A minibinder against a plant Fe2OG dioxygenase domain

The starting design is a 77-residue minibinder that lays a helix and the edge of a sheet against an Fe2OG dioxygenase domain-containing protein from Pentapetalae. All structures and binding effects here are computed, and none has been measured.

The target sequence, possibly one domain of the protein: MLYAEIELSLSLSLCGSKTMHSYTEKLSELDQMIRRMILESLGTTSRRLRVMKYAAPRTTDDQIGLAPHTDKIFLTILCQNDVHGLQVQTKHGEWFSARPSPNSFTVMIGDSLYAWVNGSLHSLCHQVMISGNEVRYSAALFSIPKGGYIIKAPNELVDEEHPLLFQAL

The starting binder sequence: MTAREFGDLLARRFRRLYPGSSARYDSEVQDGRMVIHRWSLYRRKDGVRLRLTVDVFSFVDDPVPQLRRFKQEEVPP

Co-folded model of the target and the binder:
Amino acid sequence: MLYAEIELSLSLSLCGSKTMHSYTEKLSELDQMIRRMILESLGTTSRRLRVMKYAAPRTTDDQIGLAPHTDKIFLTILCQNDVHGLQVQTKHGEWFSARPSPNSFTVMIGDSLYAWVNGSLHSLCHQVMISGNEVRYSAALFSIPKGGYIIKAPNELVDEEHPLLFQAL
Amino acid sequence: MTAREFGDLLARRFRRLYPGSSARYDSEVQDGRMVIHRWSLYRRKDGVRLRLTVDVFSFVDDPVPQLRRFKQEEVPP
């Protein structure tokens, strides 16, 4: 439903830009809130918004919409319509379907943040698997570190049992 | 750090960021091999009361947080 509401809003905003601008502002505020809750300080980061459409399969067979990968950046904040597709891989190689939740945002940790938090948060391998006859839409906000900035993890994520594995660059 | 501990950390940081806010641990639910911890975080913005629902996921046999889900909604006063 969230992505379907976004698509409806985008369709209406093709006649005007206020709805898209308002949505972008709400997403940016949520991004800042989430980053401040996870990180010790606000980093100097770039943000990139990407909207994706995964066509419905022509058959009942599942199709790969996006091949297995990890995100290389700090954070990905993802929202979608109420169509399943995101799968995450366990450490044992099993795939788990992340079911959509209406009007919610899924936050995934990227490889860069995994390194900075000394492995205290997993950077998950994930894919998009498309099935059924419904179109999947998603919007992803990527947080990318700027060079030369040091991002400090909360002290609670670095301790004697989880010593710092990486040095700040 | 476990999923419960991580969510408790997020709740503490939320309360620090927003004076007068509150946080509540709501539930732990097992859904197959996933364990889902839920918090409700409340704050005011421009006279409107907002609830941020935070889910932190782990697998039954791996307590390290795997996935996080956030939902913000307006709530009655």

The binder's helix runs along a target helix, with Leu10, Arg13 and Phe14 gathered around the target's Met37. Its fourth strand pairs with a target strand, binder residues 68 and 70 making backbone hydrogen bonds to Val107 and Phe105. Each trial alters the best binder so far, which I call the parent sequence.

In the first trial, changing lysine 71 to methionine is predicted to make binding much weaker. The lysine, on the fourth strand, hydrogen-bonds to the backbone of the target's Pro102 and lies against Asn103 and Ser104. The variant has no reliable placement on the target. Methionine has similar reach but no charged amino group, so this polar loop may need a polar partner.

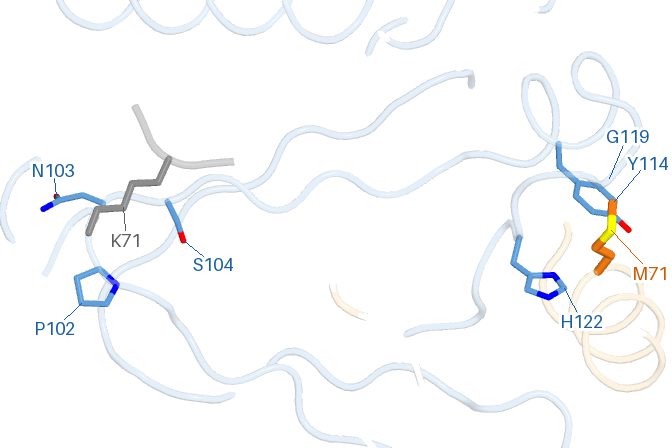
Lysine 71 (gray) to methionine (orange), overlaid on the parent's pose, with the target's Pro102, Asn103 and Ser104 in blue. The close-ups each come from a single predicted structure, whose polar contacts are dashed; only those that persist from model to model count as bonds in the text.

Under arginine 13 to aspartate together with arginine 69 to serine, the predicted affinity moves downward. Arg13 rests on the target's Met37 and forms a salt bridge with Glu40, while Arg69 on the fourth strand touches the target's Ser101 and Ser104. The new contacts cannot be modelled with confidence. An aspartate facing Glu40 could be repelled, but either replacement may be responsible.

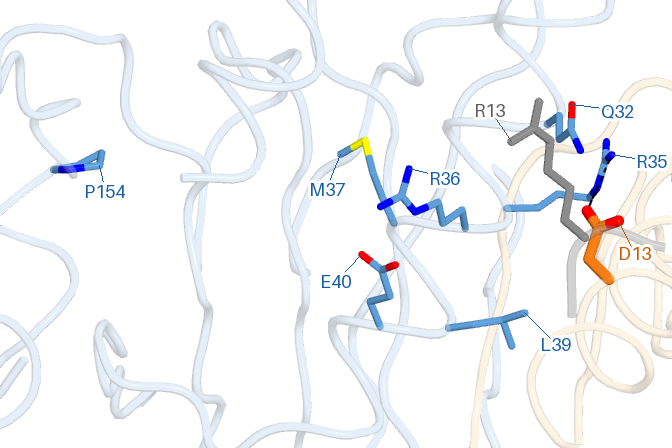
Arginine 13 to aspartate, near the target's Arg36, Met37 and Glu40.

The next trial combines phenylalanine 14 to tyrosine with lysine 71 to proline, and versus the parent sequence the computed variant is probably the weaker binder. Its position is uncertain. In the parent, Phe14 sits on the target's Met37, and tyrosine retains the ring. Proline removes the lysine's amino group and fits poorly in a strand, which makes it my suspect, though the pair cannot be separated here.

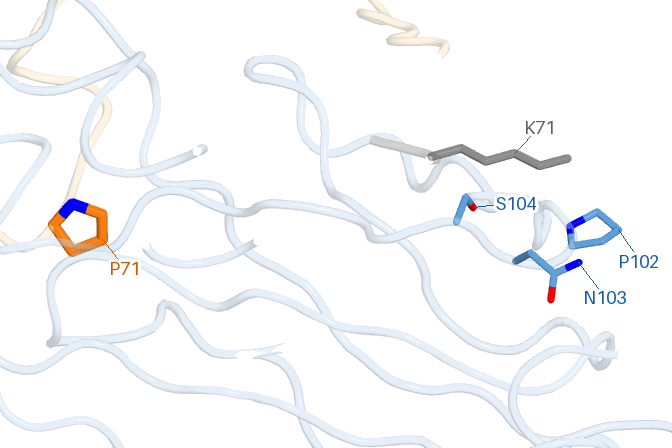
Lysine 71 to proline, overlaid on the parent's pose beside the target's Pro102, Asn103 and Ser104.

Changing phenylalanine 14 to isoleucine and leucine 41 to alanine makes binding weaker in the prediction. Both face the target's Met37, Phe14 directly and Leu41 only glancingly from the second strand. No dependable arrangement emerges. Smaller side chains may cover the methionine less well, or loosen the packing between the binder's own helix and sheet.

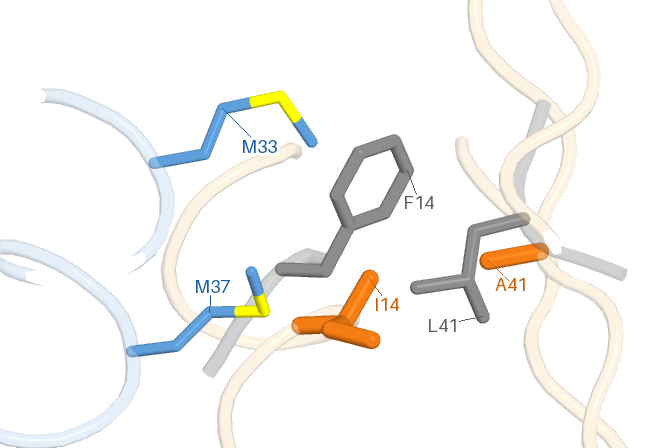
Phenylalanine 14 to isoleucine and leucine 41 to alanine, with the target's Met33 and Met37.

With phenylalanine 59 to arginine and phenylalanine 70 to leucine, the expected affinity falls sharply. Phe59, on the third strand, contacts the target's Thr90 and Phe96, and Phe70 nestles against the target's Ile34 and Val107. The variant does not dock convincingly. One replacement puts a charge on a largely nonpolar patch and the other shrinks a packing residue, so both could cost something.

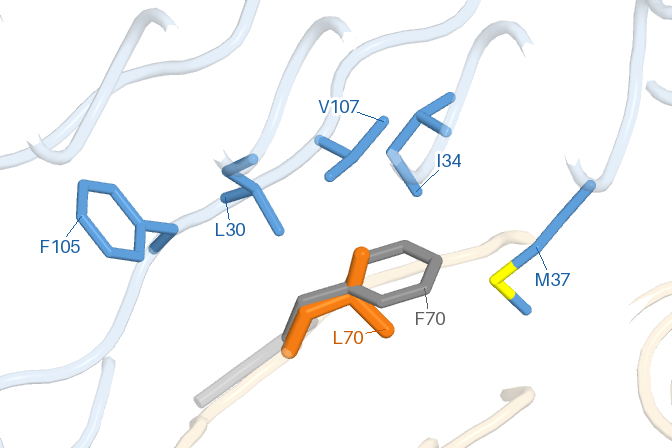
Phenylalanine 70 to leucine, among the target's Ile34, Met37, Phe105 and Val107.

Against the parent sequence, the lysine 71 to phenylalanine variant is predicted to be much the weaker binder. Again its placement is unresolved. Like methionine, the ring cannot supply the lysine's hydrogen bond to the target's Pro102, which strengthens the inference that hydrophobic bulk is a poor substitute here.

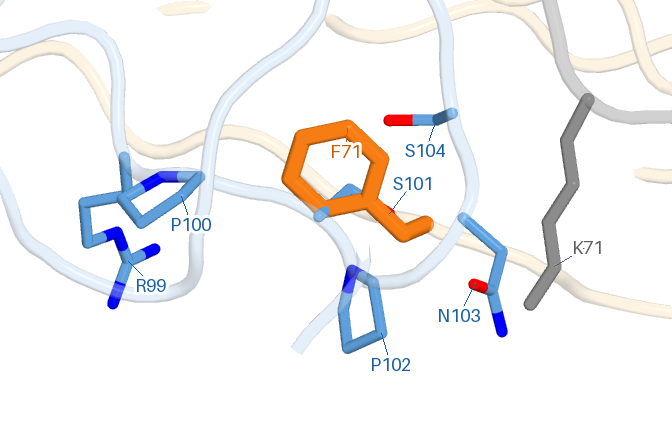
Lysine 71 to phenylalanine, overlaid on the parent's pose beside the target's Pro102, Asn103 and Ser104.

Replacing phenylalanine 70 with glutamine is predicted to weaken binding. There is no trustworthy model of the new contacts. Glutamine could still pair its backbone with the target's Phe105, so the likelier problem is a polar amide taking the ring's place against Ile34 and Val107.

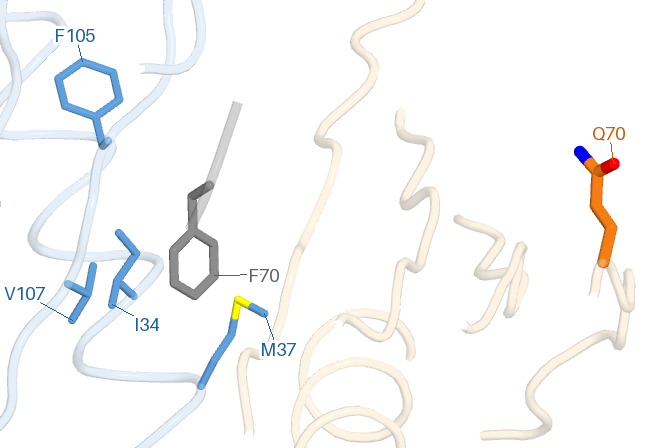
Phenylalanine 70 to glutamine, overlaid on the parent's pose near the target's Ile34, Phe105 and Val107.

Under aspartate 61 to glutamate plus leucine 67 to asparagine, the computed affinity drops a long way. Asp61, in a loop, only grazes the target's Lys91 and His92, whereas Leu67 on the fourth strand lies against Thr106 and Met108. The variant finds no well-defined position. Losing the leucine's hydrophobic contact seems more serious than lengthening a peripheral acid, but neither is tested alone.

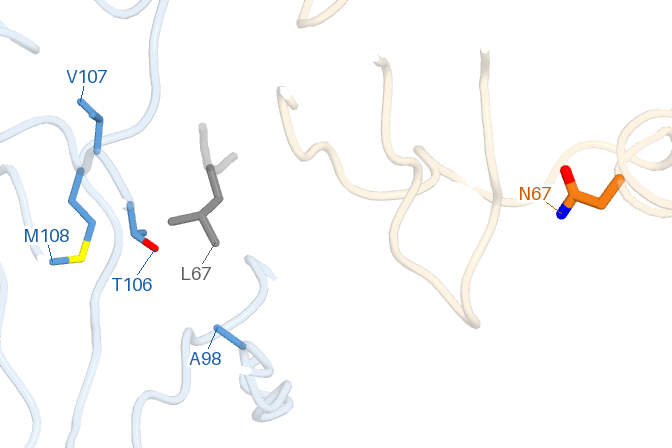
Leucine 67 to asparagine, overlaid on the parent's pose near the target's Thr106 and Met108.

Versus the parent sequence, the arginine 68 to alanine variant is predicted to be a far stronger binder. Alanine keeps the backbone hydrogen bond to the target's Val107 and gives up the arginine's contact with Ile109. Elsewhere the binder's Phe59 leaves Phe96, but its helix gains contacts: Leu9 with the target's Pro154, Arg12 with Glu156, and Arg13 with the backbone of Arg36. Perhaps removing a long, charged side chain from a hydrophobic spot lets the binder settle better. This variant becomes the parent sequence.

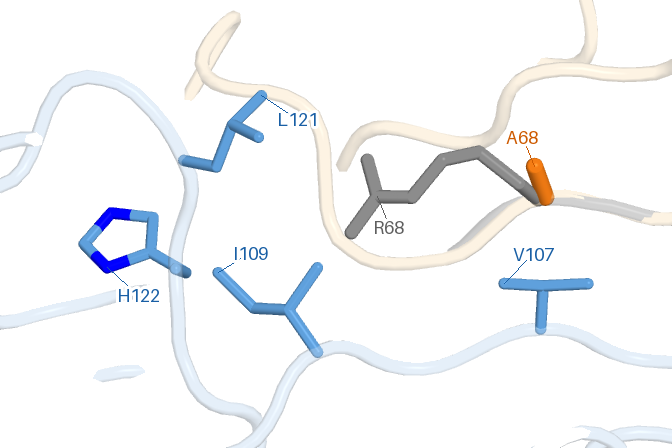
Arginine 68 to alanine, with the target's Val107, Ile109, Leu121 and His122.

Changing aspartate 62 to tyrosine makes the modelled binding weaker. This loop aspartate only brushes the target's Lys91. Tyrosine makes fuller contact with it, but the helix contacts just gained disappear. A negative charge may suit the lysine's neighborhood better than a ring, though the contacts do not establish a cause.

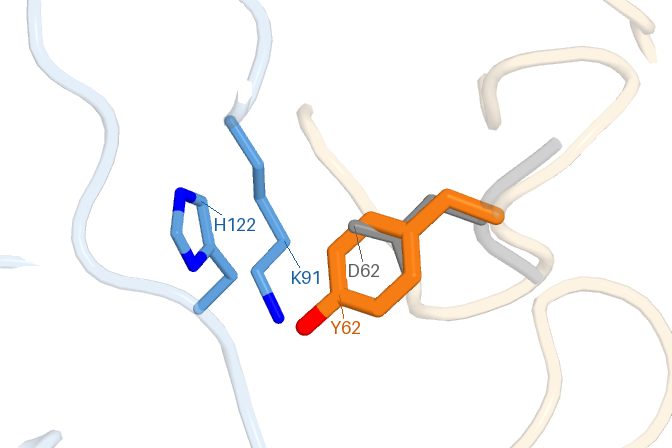
Aspartate 62 to tyrosine, beside the target's Lys91 and His122.

With arginine 13 to glycine and glutamine 66 to valine, the predicted affinity declines. In this parent, Arg13 hydrogen-bonds to the target backbone at Arg36, Met37 and Leu39 as well as pairing with Glu40. Glycine retains only a faint touch on Met37, and the binder's Phe14 loses that methionine too. On the fourth strand, valine keeps the glutamine's contact with the target's Leu124 but not His122. The binder's Asp62 picks up Lys91 and His122, apparently without compensating. I suspect the missing arginine, although valine may contribute.

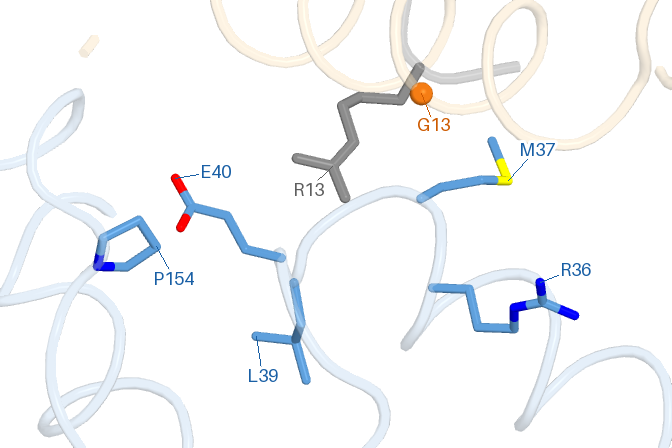
Arginine 13 to glycine, facing the target's Arg36, Met37, Leu39 and Glu40.

Compared with the parent sequence, the arginine 13 to isoleucine variant is expected to bind far more weakly. It cannot be placed with any certainty. This replacement isolates position 13, and it suggests that hydrophobic contact with the target's Met37 is not enough. Isoleucine offers nothing to Glu40 or to the backbone carbonyls at the end of the target helix.

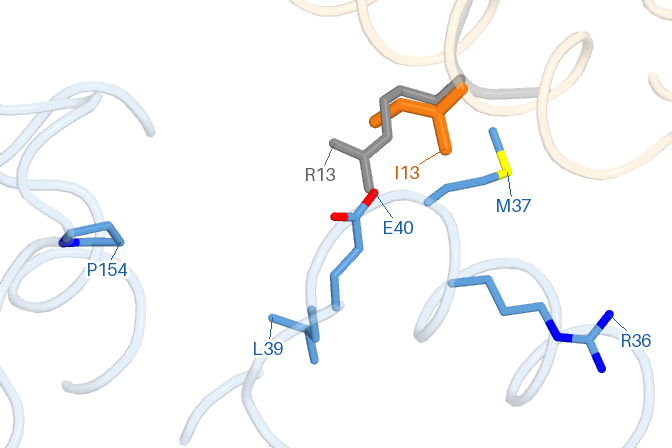
Arginine 13 to isoleucine, near the target's Met37, Leu39 and Glu40.

Changing leucine 17 to isoleucine makes essentially no difference to predicted binding. Either residue, at the end of the binder's helix, rests on the target's Arg36 and Met37. The helix contacts that arrived with Ala68 vanish here too, so they are probably not the main source of its benefit. Leucine stays.

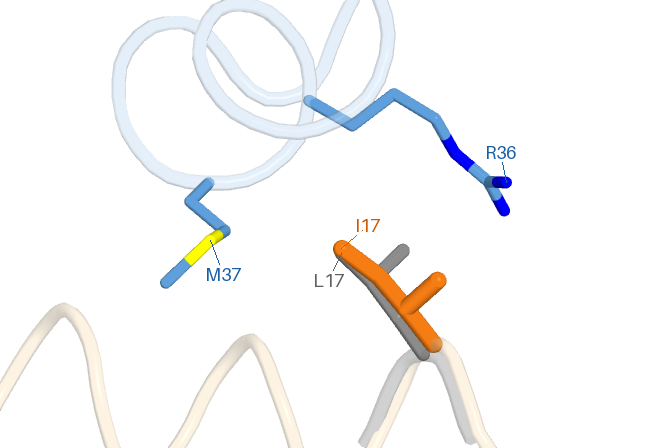
Leucine 17 to isoleucine, against the target's Arg36 and Met37.

Under glutamine 66 to asparagine, the predicted affinity moves upward. The shorter amide stays on the target's Leu124 and lets go of His122. The binder's Arg13 trades its bond to the Arg36 backbone for one to Ile38 and takes Glu156 over from Arg12, while its Asp31 reaches the target's Phe96. A small shift of the whole binder may be responsible, since the local contacts show no gain. Asn66 joins the parent sequence.

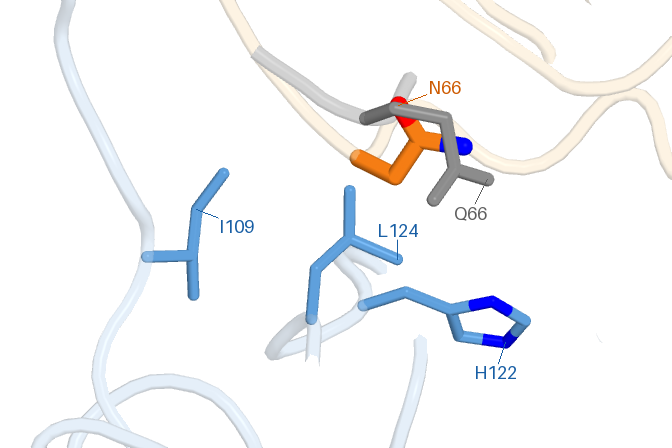
Glutamine 66 to asparagine, with the target's Ile109, His122 and Leu124.

The next variant carries phenylalanine 14 to tyrosine and phenylalanine 70 to tyrosine, and versus the parent sequence it is probably the stronger binder by computation. Residue 14 still covers the target's Met33 and Met37. Residue 70 still meets Ile34, Met37 and Val107 and pairs with Phe105. The unchanged contacts do not explain the gain, and neither tyrosine can be credited alone. Both are kept, and the tolerance of Tyr14 makes proline the likelier culprit in the earlier pairing.

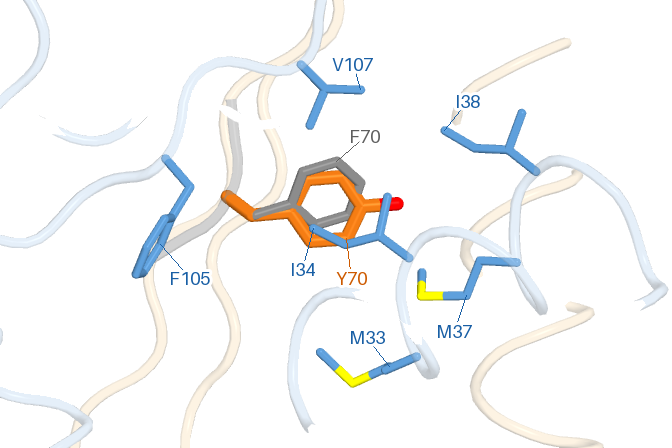
Phenylalanine 70 to tyrosine, among the target's Ile34, Met37, Phe105 and Val107.

Replacing the binder's methionine 34 with leucine is predicted to make binding weaker. From the second strand, methionine reaches the target's Phe96, whereas leucine makes no lasting contact. The binder's Arg33 moves onto that ring, but Asp31 leaves it, and Asp62 loses its salt bridge to the target's Lys91. Methionine's longer, flexible chain seems better suited to the gap.

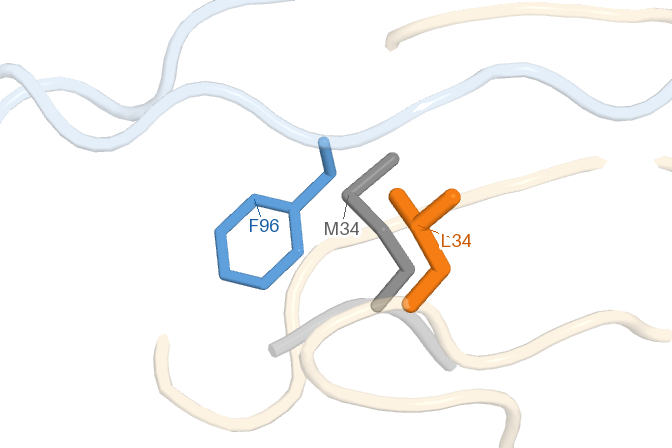
Methionine 34 to leucine, beside the target's Phe96.

Under alanine 68 to lysine, the computed affinity moves downward. The backbone bond to the target's Val107 survives, and the binder's Leu67 gains contact with Val88 and Leu124, but Arg13 loses the target's Glu156 and exchanges the Ile38 backbone for Leu39. Since arginine also fares worse than alanine, a long positive side chain seems unwelcome here.

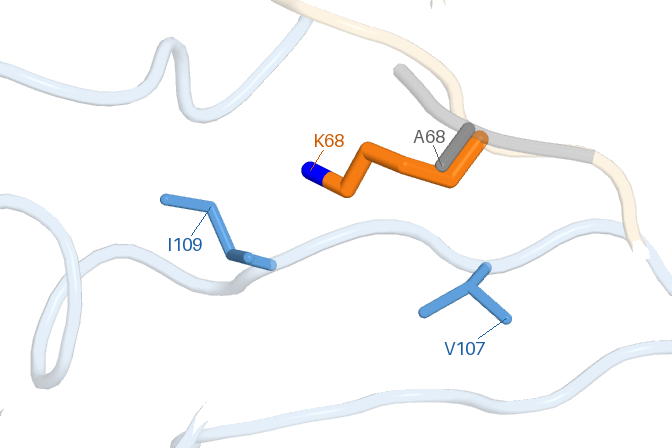
Alanine 68 to lysine, near the target's Val107 and Ile109.

The best design therefore carries Tyr14, Asn66, Ala68 and Tyr70. It is confidently placed and is predicted to bind far more strongly than the starting design.

Its sequence is: MTAREFGDLLARRYRRLYPGSSARYDSEVQDGRMVIHRWSLYRRKDGVRLRLTVDVFSFVDDPVPNLARYKQEEVPP

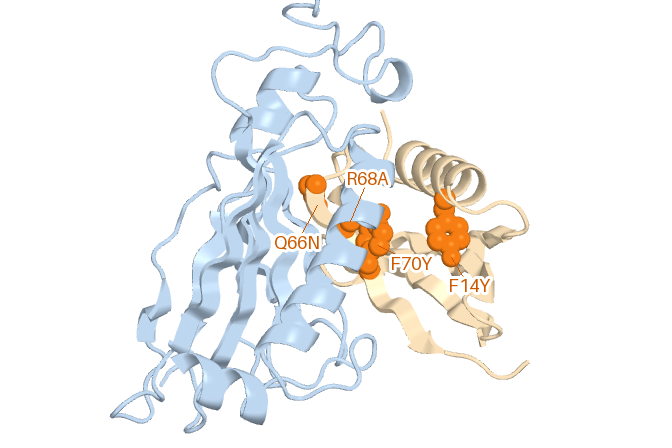
The final complex, with the target pale blue, the binder pale orange and the replaced side chains as orange spheres.

Against this target, the predictions favor a binder that pairs a strand with Phe105 and Val107 while covering the hydrophobic surface around Met37. On that strand they favor a small residue at 68, an aromatic ring at 70, lysine at 71, asparagine over glutamine at 66 and, less certainly, leucine at 67. On the helix they favor arginine at 13, serving the target's Glu40, Glu156 and nearby backbone, and probably an aromatic at 14, with leucine or isoleucine equally acceptable at 17. At the edges, binder Met34 suits the target's Phe96 and binder Asp62 suits Lys91. They argue against long positive side chains at 68, hydrophobic substitutes for Arg13 or Lys71, and giving up the ring at 70 for a polar amide.